# Side-chain requirements of a nanobody interface with a PsbP-domain protein

The target is a PsbP C-terminal domain-containing protein from Mesangiospermae.

Target sequence: MESFGKVEEFAETLVSGLDRSWQRPAGVAAKLISCKSSNGFYNIEYTLQKPGESCRHIFSKIGMANNGYYNRLFTVTGQFMEEETDKYSSSVQKTVSSFKFT

Starting nanobody, numbered sequentially along the chain: QVQLQESGGGLVQAGGSLRLSCAASGSDFFILGMGWYRQAPGKQRELVAAINSRGGINYANSVKGRFTISRDNAANTVYLQMNSLKPEDTAVYYCNVLAFDEDYHFNMYWGQGTQVTVSS

Backbone model:
């Protein structure tokens, strides 16, 4: 993962690249919530909201593994609508954060 | 989807230079990072250089001071200037792109590779 920058740079690049709220007409709004590097994985928490739609809350765990020929990206992503935070946030975060290479 | 078009490989004498190019094209994607990997016969593919969209750069120790990565953001194109080439730089060089698609999935894309051969 560090070949693409430190986790903070990666997360800022992701959010600034996704965010189109400055356009006219406005595009998707992206907001970084948190990021952490742990055990060779990048863990990113952010929100996405298209104009006139519900906000999506996203947890992504991103890592790389060599398959004997080249490095391959592995991503586990969980998401829920912000109005469903009380119902889903804990279980989605637990599920995504539990992903590991053995 | 992202398509990658590589160019600039070839045969060169030791001490020579080559410049590799990789253009990313497609619809509804955002590039998080671009870079170059290489694979010599019988070896694993290794990082050579990477550049993110904010201009952060990472080089393999074996190429620092000899290779320079750069990016044209308007053209979604990454370059690798390879100077002071050595026979041990002989490999297939692959363009690599990390991107989001329109459904906000992370995807890693690879070029088909371009041969670089450095003769002594």
């Amino acid at each position: 993962m560090e070949s693409f920058g430190k986790v903070e740079e990666f997360a800022e690049t992701l959010v600034s690249g996704l965010d189109r709220s400055w356009q006219r007409p406005a595009g998707v709004a992206a907001k970084l919530i948190s990021c952490k590097s742990s055990n060779g994985f990048y863990n990113i928490e952010y929100t996405l909201q298209k104009p006139g739609e519900s906000c999506r809350h996203i947890f992504s765990k991103i890592g790389m593994a060599n398959n004997g020929y080249y490095n391959r990206l592995f991503t586990v992503t969980g998401q829920f609508m912000e109005e469903e935070t009380d119902k889903y946030s804990s279980s989605v975060q637990k599920t995504v954060s539990s992903f590991k290479f053995t | 989807q992202v398509q990658l078009q590589e160019s600039g490989g070839g045969l060169v004498q030791a001490g020579g230079s080559l410049r590799l190019s990789c253009a990313a094209s497609g619809s509804d994607f955002f590039i998080l990072g671009m870079g170059w990997y290489r694979q010599a016969p019988g070896k694993q593919r290794e990082l050579v250089a990477a550049i993110n969209s904010r201009g952060g750069i990472n080089y393999a120790n074996s190429v620092k001071g000899r290779f320079t990565i750069s990016r044209d953001n308007a053209a979604n194109t990454v370059y690798l200037q390879m100077n002071s080439l050595k026979p041990e730089d002989t490999a297939v060089y692959y363009c690599n792109v990390l991107a989001f698609d329109e459904d906000y999935h992370f995807n890693m894309y690879w070029g088909q590779g371009t041969q670089v051969t450095v003769s002594s």

Every structure and outcome described here is a model's prediction, not an experimental measurement.

## The CDR loops and the target helix

The first variant, R54S, shortens a CDR2 arginine that lies against target helix residues E12 and T13. Under this variant, interaction with the target is predicted to be essentially unaffected, so the starting design remains the parent, the best design so far. The serine only grazes target T13, suggesting that the arginine's contacts contribute little here.

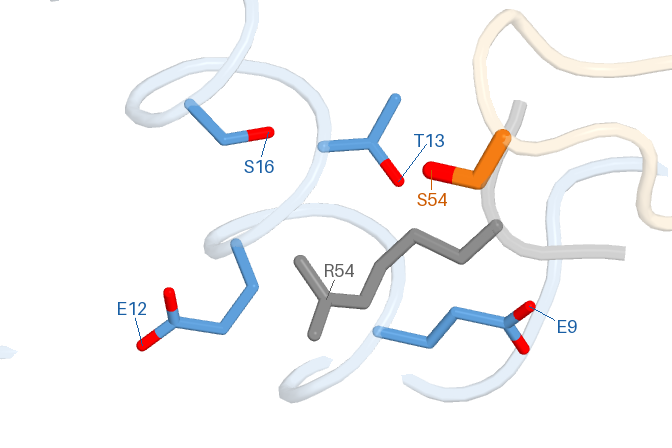
R54S beside target E9, E12, T13 and S16, with the old side chain in gray, the new one in orange and target residues in blue. Here and below, any dashes link polar atoms that lie close in one sampled model; the text goes by what most predictions agree on, which may be fewer bonds.

F106T replaces a CDR3 phenylalanine that rests on target F10, L14, I62 and T75. In simulations of the complex, this variant is predicted to bind less favorably than the parent. The binder cannot be placed reliably, perhaps because threonine is too small and polar to fill this largely hydrophobic site.

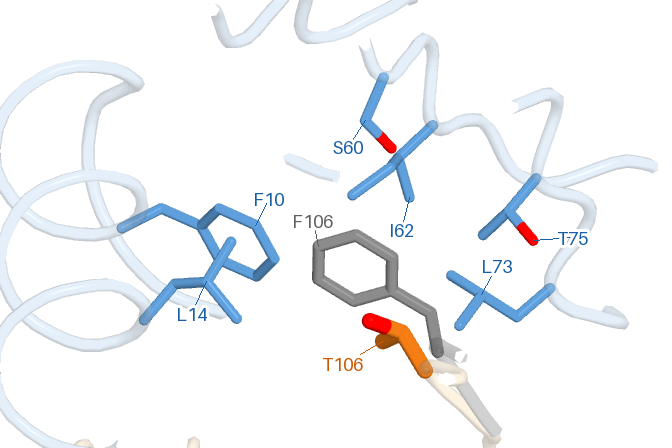
F106T with target F10, L14, I62 and T75.

In CDR1, L32T changes a leucine that touches target T13 and L14. Relative to the parent, it seems to leave modelled complex formation unaffected and is not kept. The binder shifts, bringing the threonine against target L14 and G17. Binder Y37 reaches target F4 while binder L98 leaves target F4 and L73, so gains may offset losses.

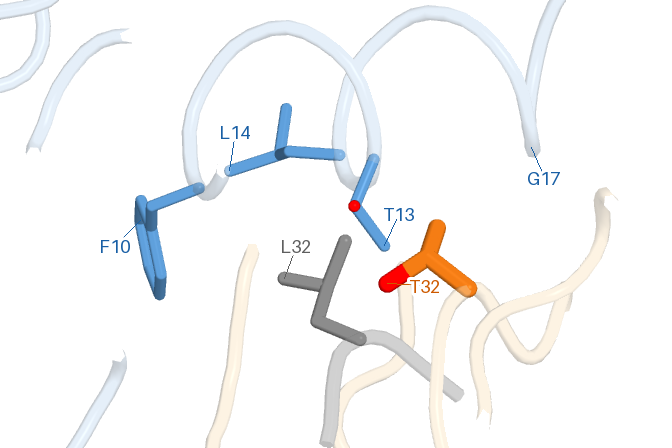
L32T with target F10, T13, L14 and G17.

Y104M exchanges a CDR3 tyrosine that contacts target L18 and L48. What it produces is much tighter predicted binding, and it becomes the parent. The methionine lies against target L48 and I58, while binder A50 meets target S3 and binder N52 hydrogen-bonds to the backbone of target F4. A flexible, nonpolar chain probably fits these aliphatic strand residues better than a rigid phenol.

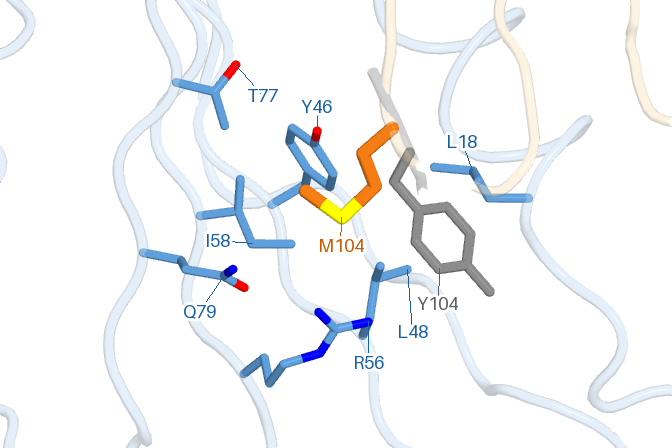
Y104M with target L18, Y46, L48 and I58.

G33L/N52V/F100I alters all three loops. In the parent, binder G33 grazes target F4, binder N52 hydrogen-bonds to target E9 and the F4 backbone, and binder F100 covers target L14 and L18. The predicted outcome is a gain of affinity, making this variant the parent. The leucine now sits against target F4, the valine trades the hydrogen bonds for contact with target T13, and the isoleucine retains target L14. Filling the space beside F4 may help, although this variant cannot separate the three changes.

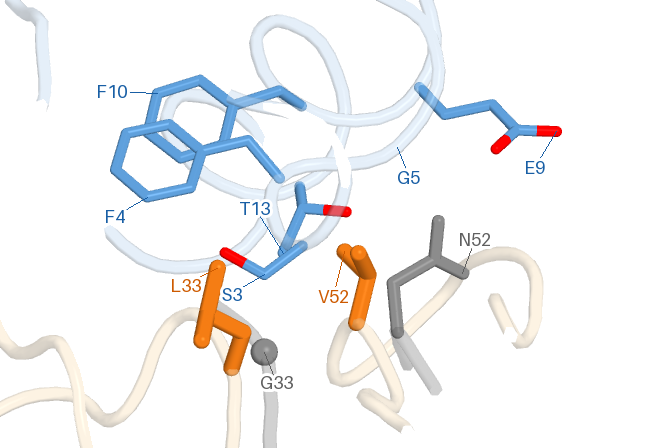
G33L/N52V with target F4, E9, F10 and T13.

## CDR3 and the edges of the interface

L98I moves the branch point of a CDR3 side chain that touches target F4, F10, I62 and L73. Under this variant, the interaction is expected to be about the same, and the parent stands. Isoleucine reaches only target F4 and L73, which apparently preserves enough hydrophobic packing.

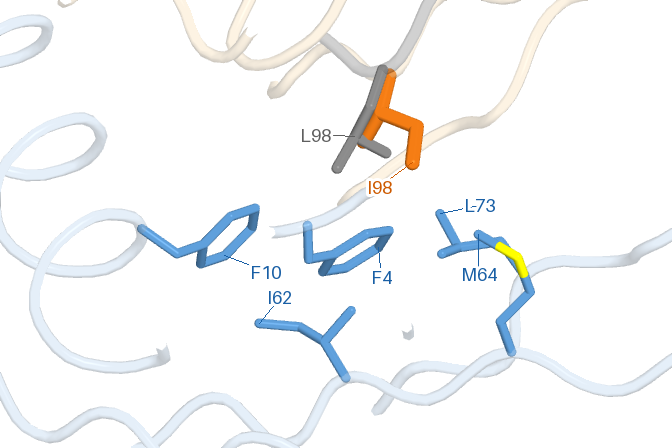
L98I with target F4, F10, I62 and L73.

N107S shortens a CDR3 asparagine in marginal contact with target L73. In simulations, the variant is predicted to bind about as favorably as the parent and is not carried forward. The serine is equally peripheral, consistent with a minor role for this position.

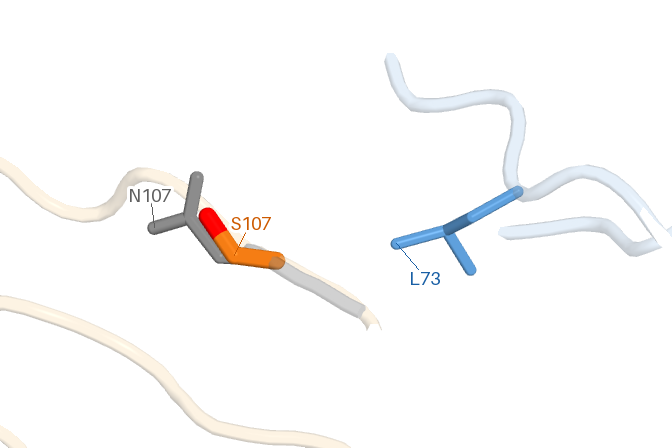
N107S with target L73.

L32F/R54N/M104V changes the leucine on target F10, T13 and L14, the arginine now hydrogen-bonded to target S16, and the methionine on target L18, L48 and I58. Relative to the parent, it seems to strongly disfavor modelled complex formation. The phenylalanine keeps the leucine's partners and the asparagine hydrogen-bonds to target T13. The valine touches target L18 and Y46 but loses L48 and I58. Its shorter reach is a plausible cause, though the other changes may contribute.

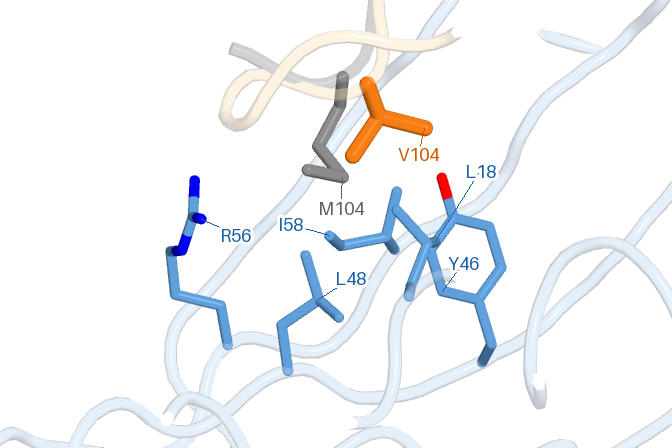
M104V with target L18, Y46, L48 and I58.

N58D adds a negative charge to a CDR2 position that skims target E2, S3 and G5. It produces weaker predicted binding. The aspartate only brushes target M1, E2 and S3, while binder L47 and A50 lose their contacts with target E2 and S3, respectively. Repulsion from E2 may loosen this edge.

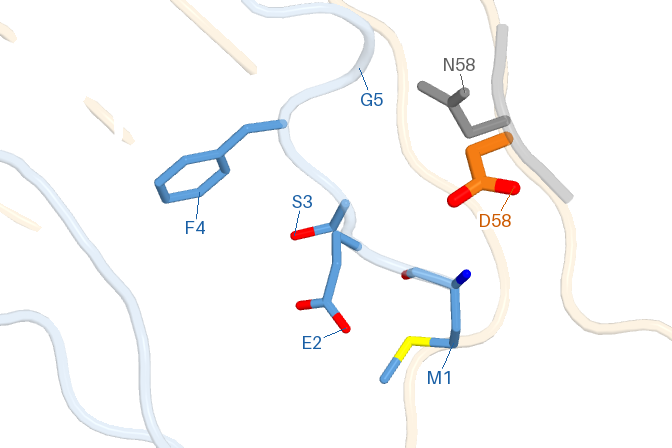
N58D with target M1, E2, S3 and G5.

## The hydrophobic surface between helix and strands

L98T puts a small polar residue in place of the leucine on target F4, F10, I62 and L73. The predicted outcome is a large loss of affinity. Threonine scarcely reaches target F4 and L73. Because isoleucine, also β-branched, is tolerated, the likely problem is lost nonpolar bulk and a hydroxyl in oily surroundings.

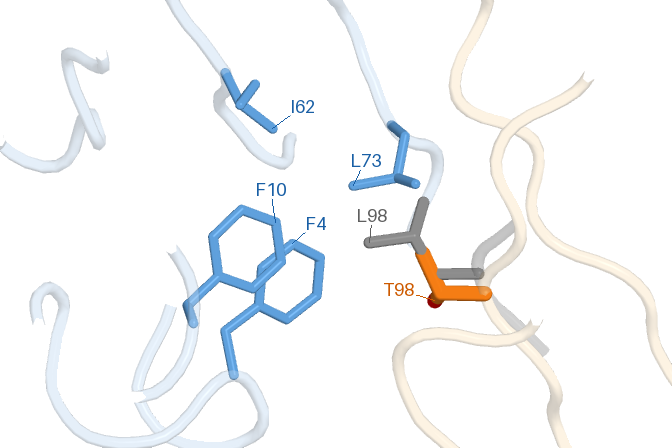
L98T with target F4, F10, I62 and L73.

F106W enlarges the ring that contacts target F10, L14, S60, I62 and T75. Under this variant, the interaction is predicted to be largely unaffected, and the parent is retained. Tryptophan keeps the same neighbors and hydrogen-bonds to target S60. The site appears to accept either aromatic residue without rewarding the added bond.

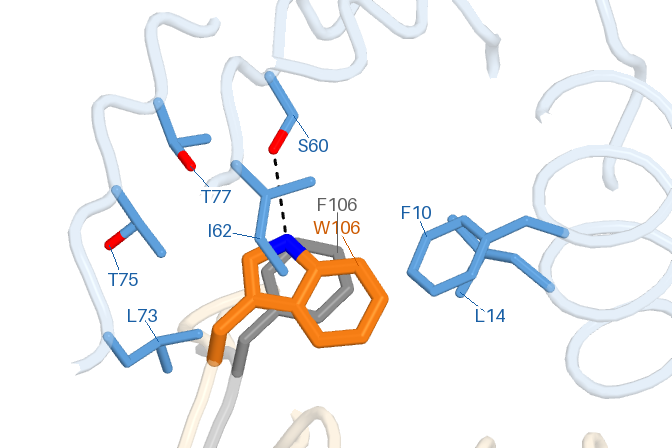
F106W with target F10, L14, S60, I62 and T75.

F30M/L32F/L98I replaces a CDR1 phenylalanine on target T13 and G17, the leucine on target F10, T13 and L14, and the leucine on target F4, F10, I62 and L73. In simulations, its computed binding is less favorable than the parent's. The methionine contacts target G17 and L18, the new phenylalanine keeps its predecessor's partners, and the isoleucine again loses target F10 and I62. Since L98I alone is neutral, the cost probably lies in the CDR1 changes or the combination.

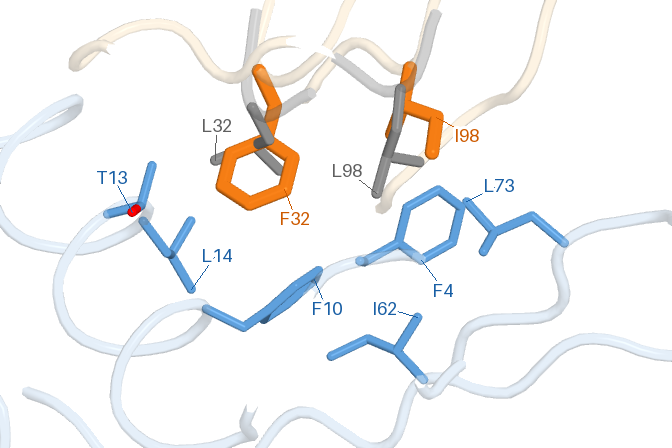
L32F/L98I with target F4, F10, T13, L14, I62 and L73.

G56H/I100L/F106S changes a CDR2 glycine that grazes target E9, the isoleucine on target L14, and the phenylalanine on target F10, L14, S60, I62 and T75. Relative to the parent, it seems to disfavor computed complex formation severely. No reliable arrangement emerges from which to read contacts. The resemblance to F106T points to the missing ring, without excluding the other changes.

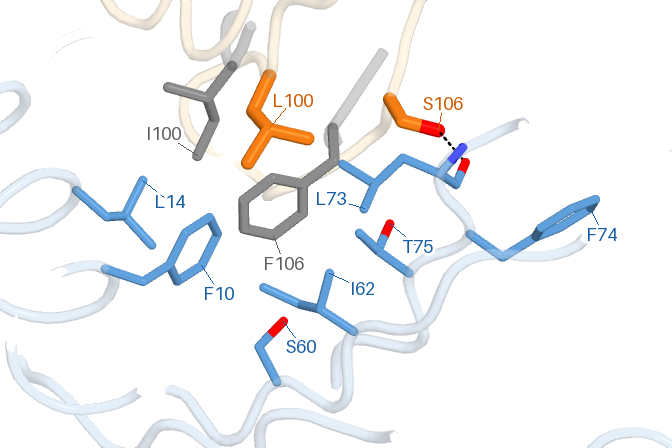
I100L/F106S with target F10, L14, S60, I62 and T75.

## The target's N-terminal segment and adjoining helix

N58P substitutes proline for the asparagine that lightly touches target E2, S3 and G5. What it produces is weaker predicted binding. Proline rests on target G5, but binder Y37, L47 and A50 lose contacts with target E2 and S3. Together with N58D, this suggests that the asparagine helps its neighbors stay seated despite little direct contact.

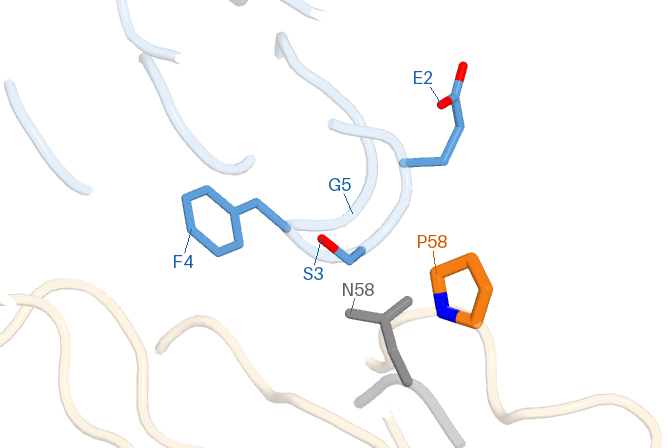
N58P with target E2, S3, F4 and G5.

V52T/S53T/L98Y changes two CDR2 residues, one resting on target T13 and one grazing it, along with the leucine on target F4, F10, I62 and L73. The predicted outcome is a large loss of affinity. Both threonines make only faint contact, and the tyrosine keeps target F10 and L73 but loses F4 and I62. The ring may fit the leucine's space poorly, though its effect is not isolated.

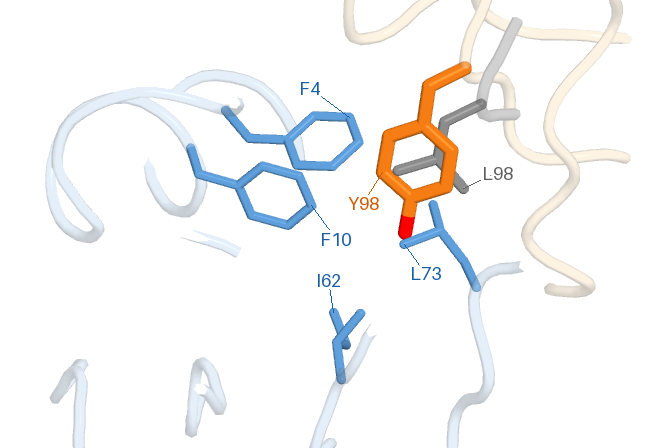
L98Y with target F4, F10, I62 and L73.

V52N restores the original asparagine where valine contacts target T13. Under this variant, interaction with the target is predicted to be favored, and it becomes the parent. The asparagine keeps the T13 contact and hydrogen-bonds to target E9, with which binder R54 gains a salt bridge and a backbone hydrogen bond. This polar network probably explains the improvement, and the result implies that the earlier triple variant owes its gain to G33L, F100I or both.

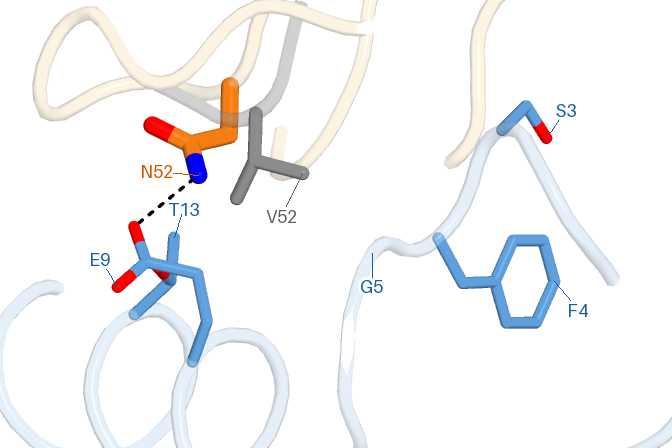
V52N with target F4, E9 and T13.

L32D/I100L/N107S alters the leucine on target T13 and L14, the isoleucine on target L14, and the asparagine that skims target L73. In simulations, it is predicted to bind far less favorably than the parent. The binder shifts, placing the aspartate against target L14, G17 and L18 and the new leucine against target L18 and L48. The serine has no stable contact, and binder L33 leaves target F4. A charge against nonpolar helix residues is a likely penalty, although I100L may share the responsibility.

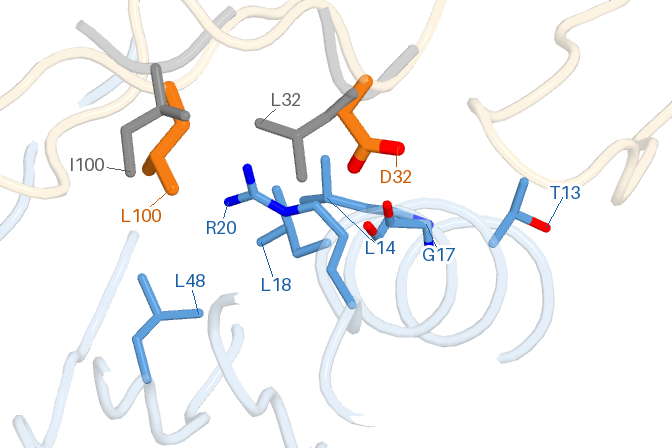
L32D/I100L with target T13, L14, G17, L18 and L48, the old binder superposed on the new pose.

N52Y places an aromatic ring where asparagine hydrogen-bonds to target E9 and touches T13. Relative to the parent, it seems to disfavor modelled complex formation. Tyrosine contacts target F4, E9, F10 and T13 and hydrogen-bonds to the F4 backbone. However, binder positions 52 and 54 lose hydrogen bonds to target E9, and binder L47 and A50 lose target E2 and S3, respectively. The added packing apparently fails to repay these losses.

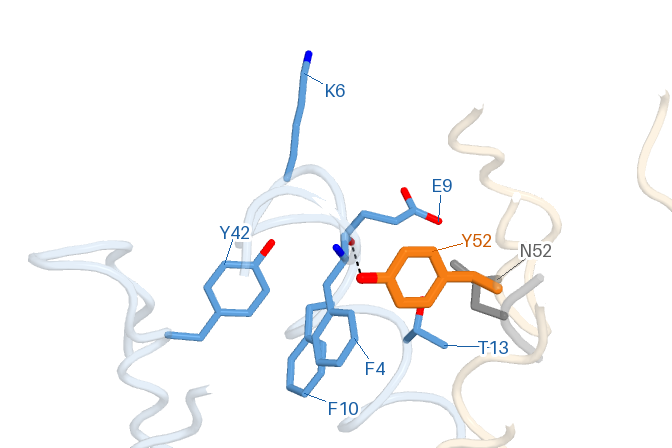
N52Y with target F4, E9, F10 and T13.

## The interface as a whole

The best design is G33L/F100I/Y104M, with position 52 back to asparagine. It is predicted to bind far better than the starting nanobody, and its interface is modelled with confidence.

Final sequence: QVQLQESGGGLVQAGGSLRLSCAASGSDFFILLMGWYRQAPGKQRELVAAINSRGGINYANSVKGRFTISRDNAANTVYLQMNSLKPEDTAVYYCNVLAIDEDMHFNMYWGQGTQVTVSS

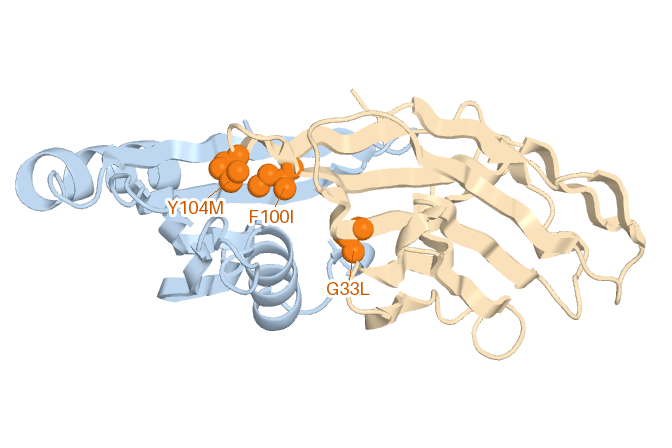
The final complex, with the target in pale blue, the binder in pale orange and side chains that differ from the start as orange spheres.

The predictions favor a binder that covers the target's hydrophobic helix and strand surface with well-fitted CDR3 side chains. They call for leucine or isoleucine at binder position 98 against target F4 and L73, and phenylalanine or tryptophan at 106 against target F10, L14 and I62. Methionine at 104, reaching target L48 and I58, gives the largest predicted gain from a single change. Binder L33 and I100, which touch target F4 and L14, are supported as a pair.

At the rim, the predictions favor asparagine at binder position 52, bonded to target E9, and at 58, beside the target's N-terminus. Positions 54 and 107 tolerate serine in the backgrounds tested. The changes to avoid are small polar residues at 98 or 106, aspartate or proline at 58, and valine or tyrosine at 52. Aspartate or phenylalanine at 32, tyrosine at 98, leucine at 100 and valine at 104 are also suspect, though each appears only in combination with other changes.